Q: A leucine on a target helix sits at the heart of this site. The target is a bacterial response regulator receiver domain-containing protein: MTIQDRTYNRTSHILVVDDDDTLLKFFKIHLNKFFSRVIVVKNAKEAIETLKDKEIDLVISDIKMPRMDGIQLMKKVKNHDPSIPVFLVSGALLNETQQTAIDTKADGYLKKPFGIDELHDFIDRGIQVRDAYKELLDIIQDKKKFLELIQGKRQLRFIKDEEQRSRAQEIMDHLKAS

The starting minibinder is: MPLDLEELKKLVRELGEEFGIDYELADKMAEVLYRHLSKFSDSPYTVDSRPERFVQSLKEILENAEK

How do they meet?

A: The binder's second and third helices gather around that leucine, target Leu136, while the loop between them reaches target Arg125. Every structure and outcome here is computed, and none is measured.

Q: Is complex formation favoured or disfavoured by His36→Tyr with Thr46→Ile?

A: Neither, in the prediction, so the starting design stays. On the second helix, Tyr36 keeps histidine's hydrogen bond to target Glu135 but loses the one to Gln128. Loop residue 46 trades target Arg125 for Phe87.

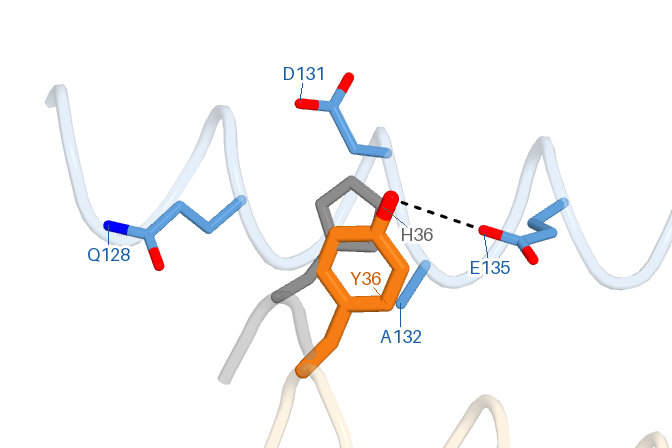
His36→Tyr beside target Gln128 and Glu135, with the old side chain gray, the new one orange and target residues blue. Each close-up shows one of several predicted models, with close polar atoms joined by dashes; a bond that most other predictions lack is treated as absent in the text.

Q: What happens to binding with Met29→Arg and Glu60→Asp?

A: Predicted binding falls sharply, and no reliable pose emerges. Met29 rests against target Leu136 and Ile139, whereas Glu60 only grazes target Pro82 and Lys105. Placing a charge in a hydrophobic patch is the likelier problem, though the edits are not separated.

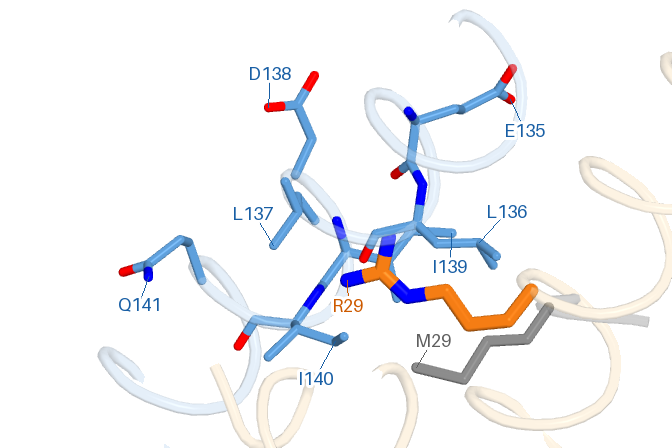
Met29→Arg laid onto the earlier pose, near target Leu136, Ile139 and Ile140.

Q: How would you classify the effect of Ala65→Val on binding?

A: As unchanged in the model, so it is not kept. Near the third helix's end, valine preserves the backbone hydrogen bond to target Lys144 and adds contact with Ile140, without evident benefit.

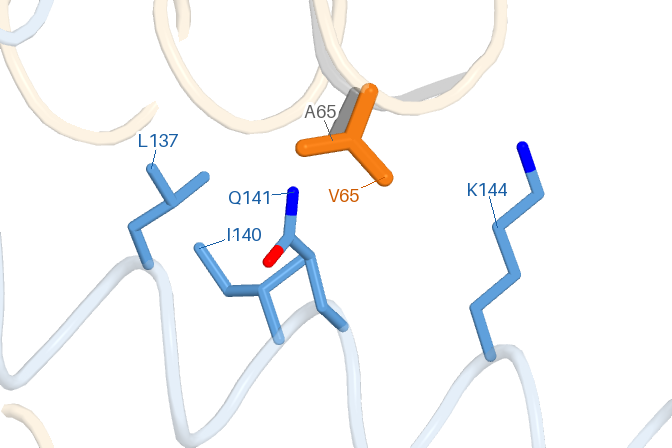
Ala65→Val beside target Ile140 and Lys144.

Q: Does the candidate with Tyr45→His and Arg53→Glu retain less affinity than the best design so far?

A: Yes, far less is predicted, and its placement is uncertain. In the loop, Tyr45 lies against target Leu110, Glu118 and Asp121; on the third helix, Arg53 hydrogen-bonds to the backbone of target Lys105 and Ala106. Glutamate cannot donate such bonds, but either edit could be responsible.

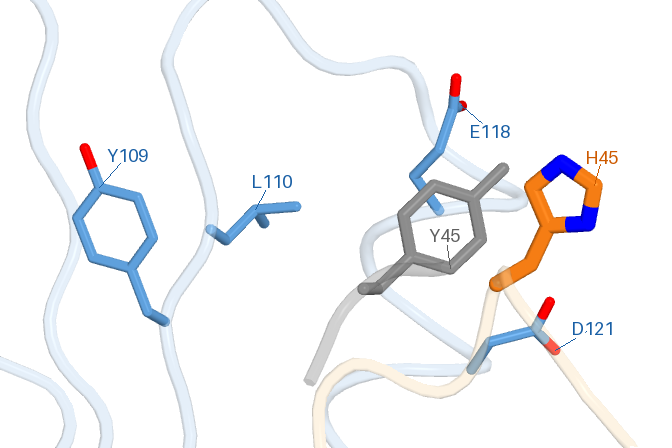
Tyr45→His laid onto the earlier pose, near target Leu110, Glu118 and Asp121.

Q: Does Leu25→Arg make the binder less effective?

A: Yes, predicted binding is much weaker, with no dependable pose. Leu25, on the second helix, touches target Ile139 and Lys143. Arginine probably suits neither the greasy isoleucine nor the positively charged lysine.

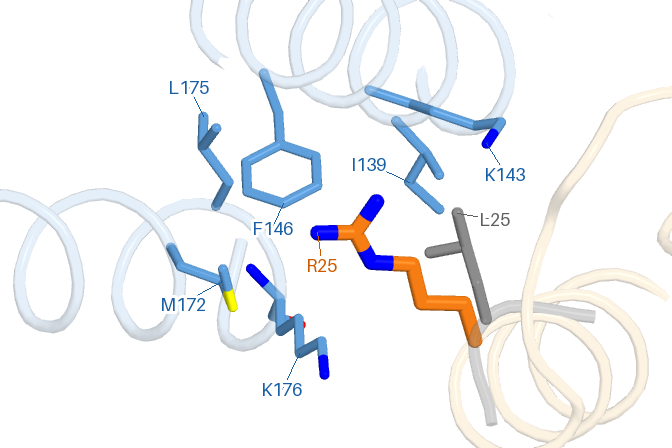
Leu25→Arg laid onto the earlier pose, near target Ile139 and Lys143.

Q: Does Ser49→Tyr favour or disfavour the complex?

A: It is predicted to favour it, and this candidate becomes the best design so far. The loop serine hardly reaches target Arg125, while tyrosine lies against it, plausibly because aromatic rings pair well with arginine's flat, charged group. Elsewhere, binder Leu25 gains target Leu175, and binder Val47 loses target Ile102.

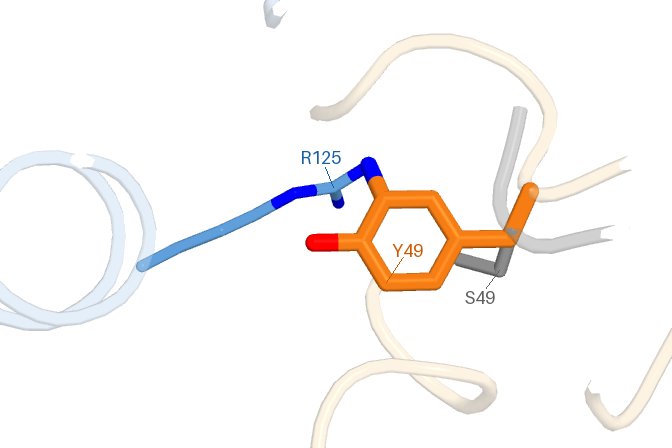
Ser49→Tyr beside target Arg125.

Q: With Tyr49 in place, what does Ala65→Trp do to binding?

A: Computed binding decreases. Alanine now only brushes the target, while tryptophan covers target Leu137, Ile140, Gln141 and Lys144. However, binder Leu25, Lys28 and Met29 each lose a contact, suggesting that the bulky ring unsettles the neighbouring helix.

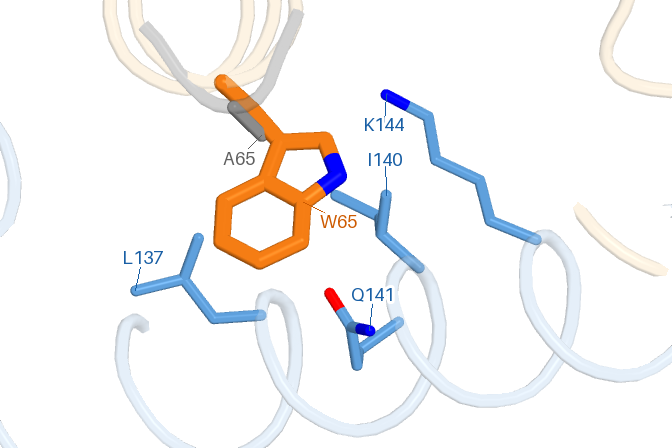
Ala65→Trp among target Leu137, Ile140, Gln141 and Lys144.

Q: Is binding increased, decreased or unchanged by Ala65→Val with Glu66→Phe?

A: Increased, by prediction, and both edits are carried forward with Tyr49. Val65 settles against target Ile140 and Lys144. Glu66 has no lasting partner, but Phe66 reaches those same residues and Leu147, apparently extending the hydrophobic interface. Valine's earlier neutral result points toward phenylalanine, though the pair may act together.

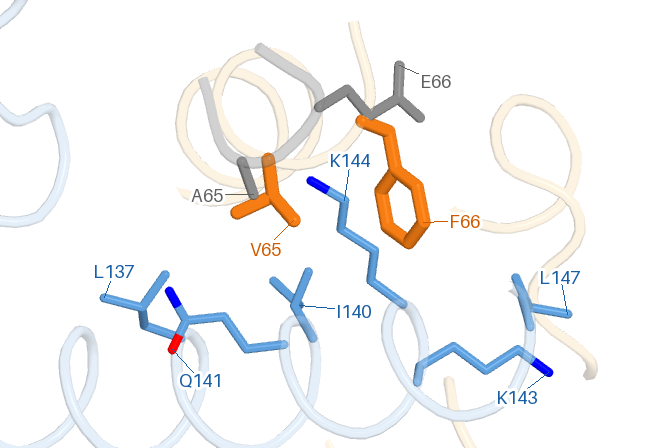
Ala65→Val and Glu66→Phe beside target Ile140, Lys144 and Leu147.

Q: Does the candidate with Met29→Ile and Thr46→Val hold less affinity than the best design so far?

A: Yes, much less in the model. Ile29 keeps target Leu136 and Ile140 but loses Ile139, while Val46 engages target Phe122 and Arg125, which threonine at most skims. Binder Leu25 and Leu58 also lose hydrophobic contacts. This pair alone cannot show which edit matters.

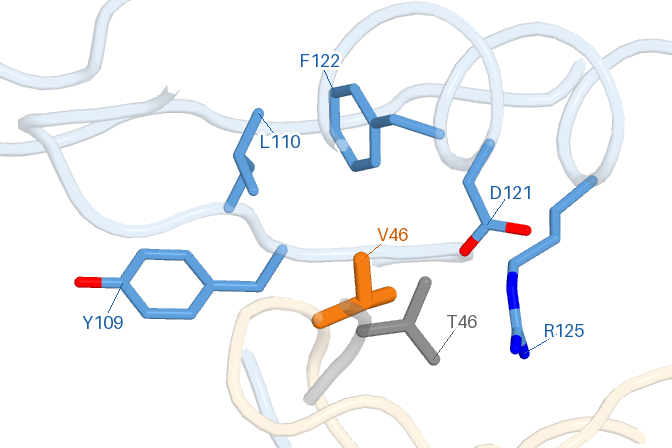
Thr46→Val beside target Phe122 and Arg125.

Q: Do Ile61→Leu and Asn64→His render the binder less effective?

A: No, it is expected to bind about equally well, and neither is kept. On the third helix, Leu61 retains target Pro82, Ser83 and Tyr133 and adds Leu136. His64 touches target Pro82, as asparagine does.

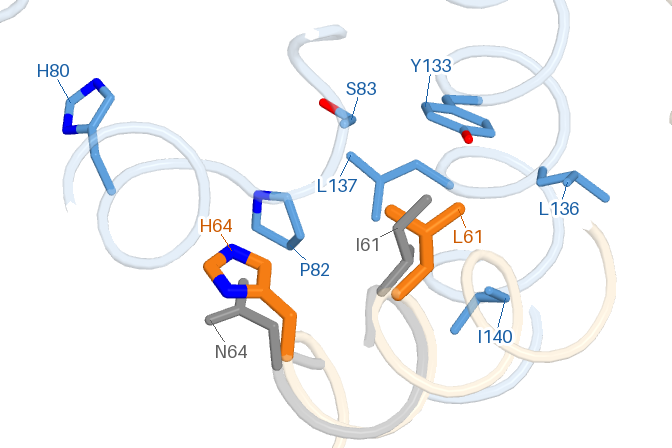
Ile61→Leu and Asn64→His near target Pro82, Ser83, Tyr133 and Leu136.

Q: Is complex formation favoured or disfavoured by Met29→Ile alone?

A: Strongly disfavoured, the prediction says. This time Ile29 keeps target Leu136 and Ile139 but loses Ile140. Again binder Leu25 leaves target Ile139, and binder Leu58 leaves target Leu136. Hydrophobicity seems insufficient here: methionine's long, flexible chain probably spans a patch that shorter, branched isoleucine cannot.

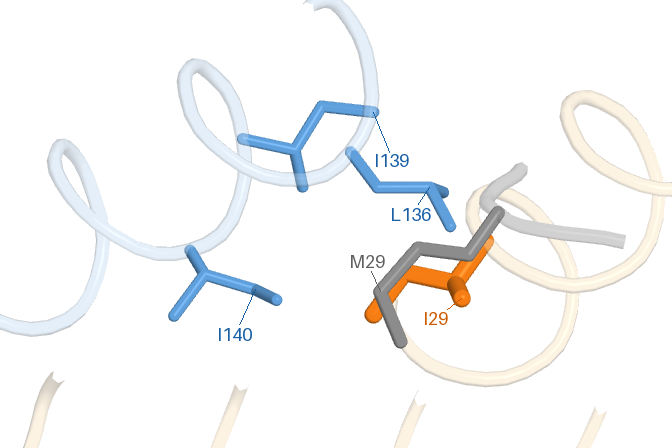
Met29→Ile beside target Leu136, Ile139 and Ile140.

Q: What happens to binding if Ile61→Val goes in?

A: Modelled binding drops steeply. Valine keeps target Pro82 and Ser83 but exchanges Tyr133 for Leu137, and binder Ser57 loses its hydrogen bond to that tyrosine. Binder Met29 and Leu58 lose contacts too. Since leucine is tolerated here, side-chain size seems to matter more than branching.

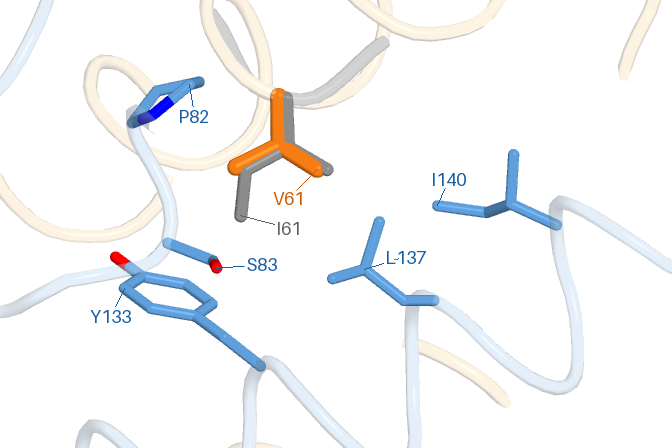
Ile61→Val near target Pro82, Ser83, Tyr133 and Leu137.

Q: How would you classify the effect of Asp48→Phe?

A: Predicted binding is unchanged, so aspartate stays. It has no stable target contact, whereas phenylalanine reaches from the loop to target Phe87, Asp107, Arg125 and Val129. The contacts do not explain why this brings no gain.

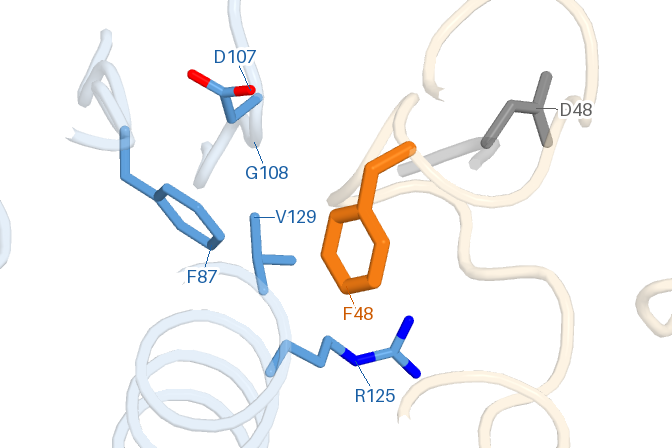
Asp48→Phe near target Phe87, Asp107, Arg125 and Val129, with the old binder laid onto the new pose.

Q: Does the Tyr45→Glu candidate retain less affinity than the best design so far?

A: No, about the same is predicted, and it is not adopted. Tyrosine's contacts with target Glu118 and Asp121 disappear, and glutamate scarcely meets target Lys111. The ring appears dispensable, which casts suspicion on Arg53→Glu in the earlier pair without clearing Tyr45→His.

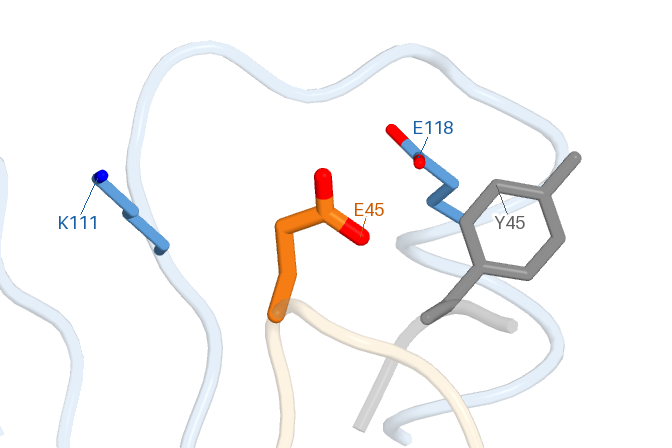
Tyr45→Glu near target Lys111 and Glu118, with the old binder laid onto the new pose.

Q: Do Arg53→His and Glu60→Lys make the binder less effective?

A: No, it is about equally effective in the model, and neither is kept. Arginine's hydrogen bonds to the backbone of target Asp103 and Ala106 give way to histidine's with Asp107. Lys60 replaces a salt bridge to target Lys105 with a nearby like charge. Either that bridge matters little or the edits offset each other.

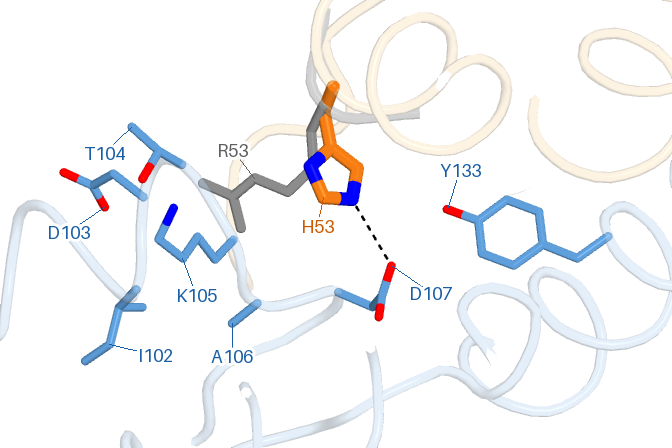
Arg53→His near target Asp103, Lys105, Ala106 and Asp107.

Q: Is the complex favoured or disfavoured by His36→Phe with Thr46→Val?

A: Disfavoured, as computed. Phe36 still touches target Asp131 and Ala132 but cannot hydrogen-bond to Gln128 or Glu135, while Val46 sits more fully against target Arg125 than threonine does. The tolerated Tyr36 keeps the Glu135 bond, so losing it may be the cost, though Val46 is never examined alone.

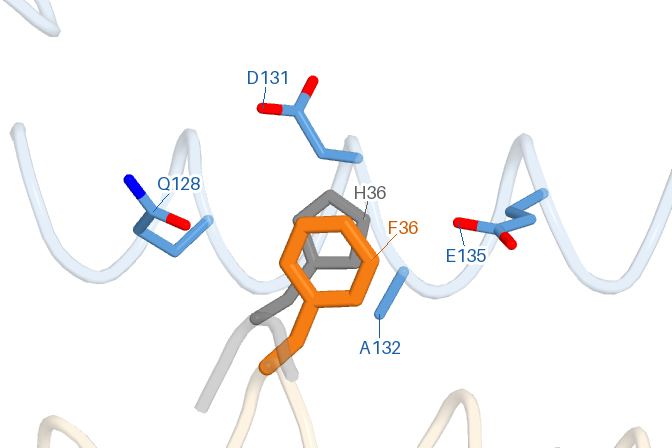
His36→Phe beside target Gln128, Asp131, Ala132 and Glu135.

Q: Which design comes out best overall?

A: The one carrying Ser49→Tyr, Ala65→Val and Glu66→Phe, predicted to bind better than the start: MPLDLEELKKLVRELGEEFGIDYELADKMAEVLYRHLSKFSDSPYTVDYRPERFVQSLKEILENVFK

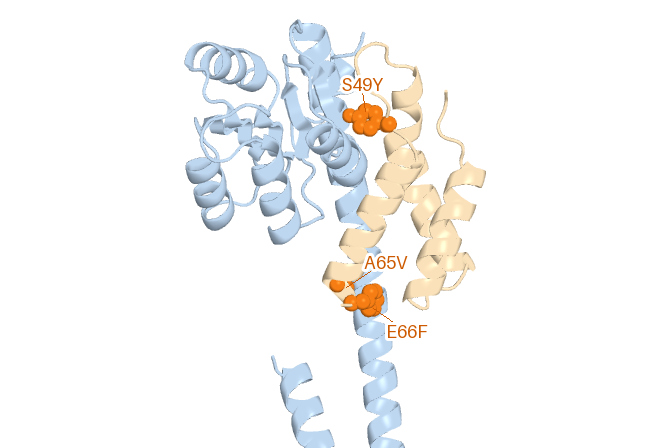
The final complex, with the target pale blue, the binder pale orange and side chains that differ from the start as orange spheres.

Q: What does this target want from a binder?

A: The predictions favour a closely fitted hydrophobic face over target Leu136, Ile139 and Ile140, with leucine at binder position 25 and methionine at 29, plus isoleucine or leucine at 61 to reach target Tyr133. They also favour tyrosine at 49, valine and phenylalanine together at 65 and 66, and probably a side chain at 36 that hydrogen-bonds to target Glu135.

They disfavour arginine at 25, isoleucine at 29, valine at 61 and tryptophan at 65, and, less certainly, arginine at 29 and glutamate at 53. Loop positions 45 and 48 appear more forgiving, and extra contacts alone do not guarantee better predicted binding.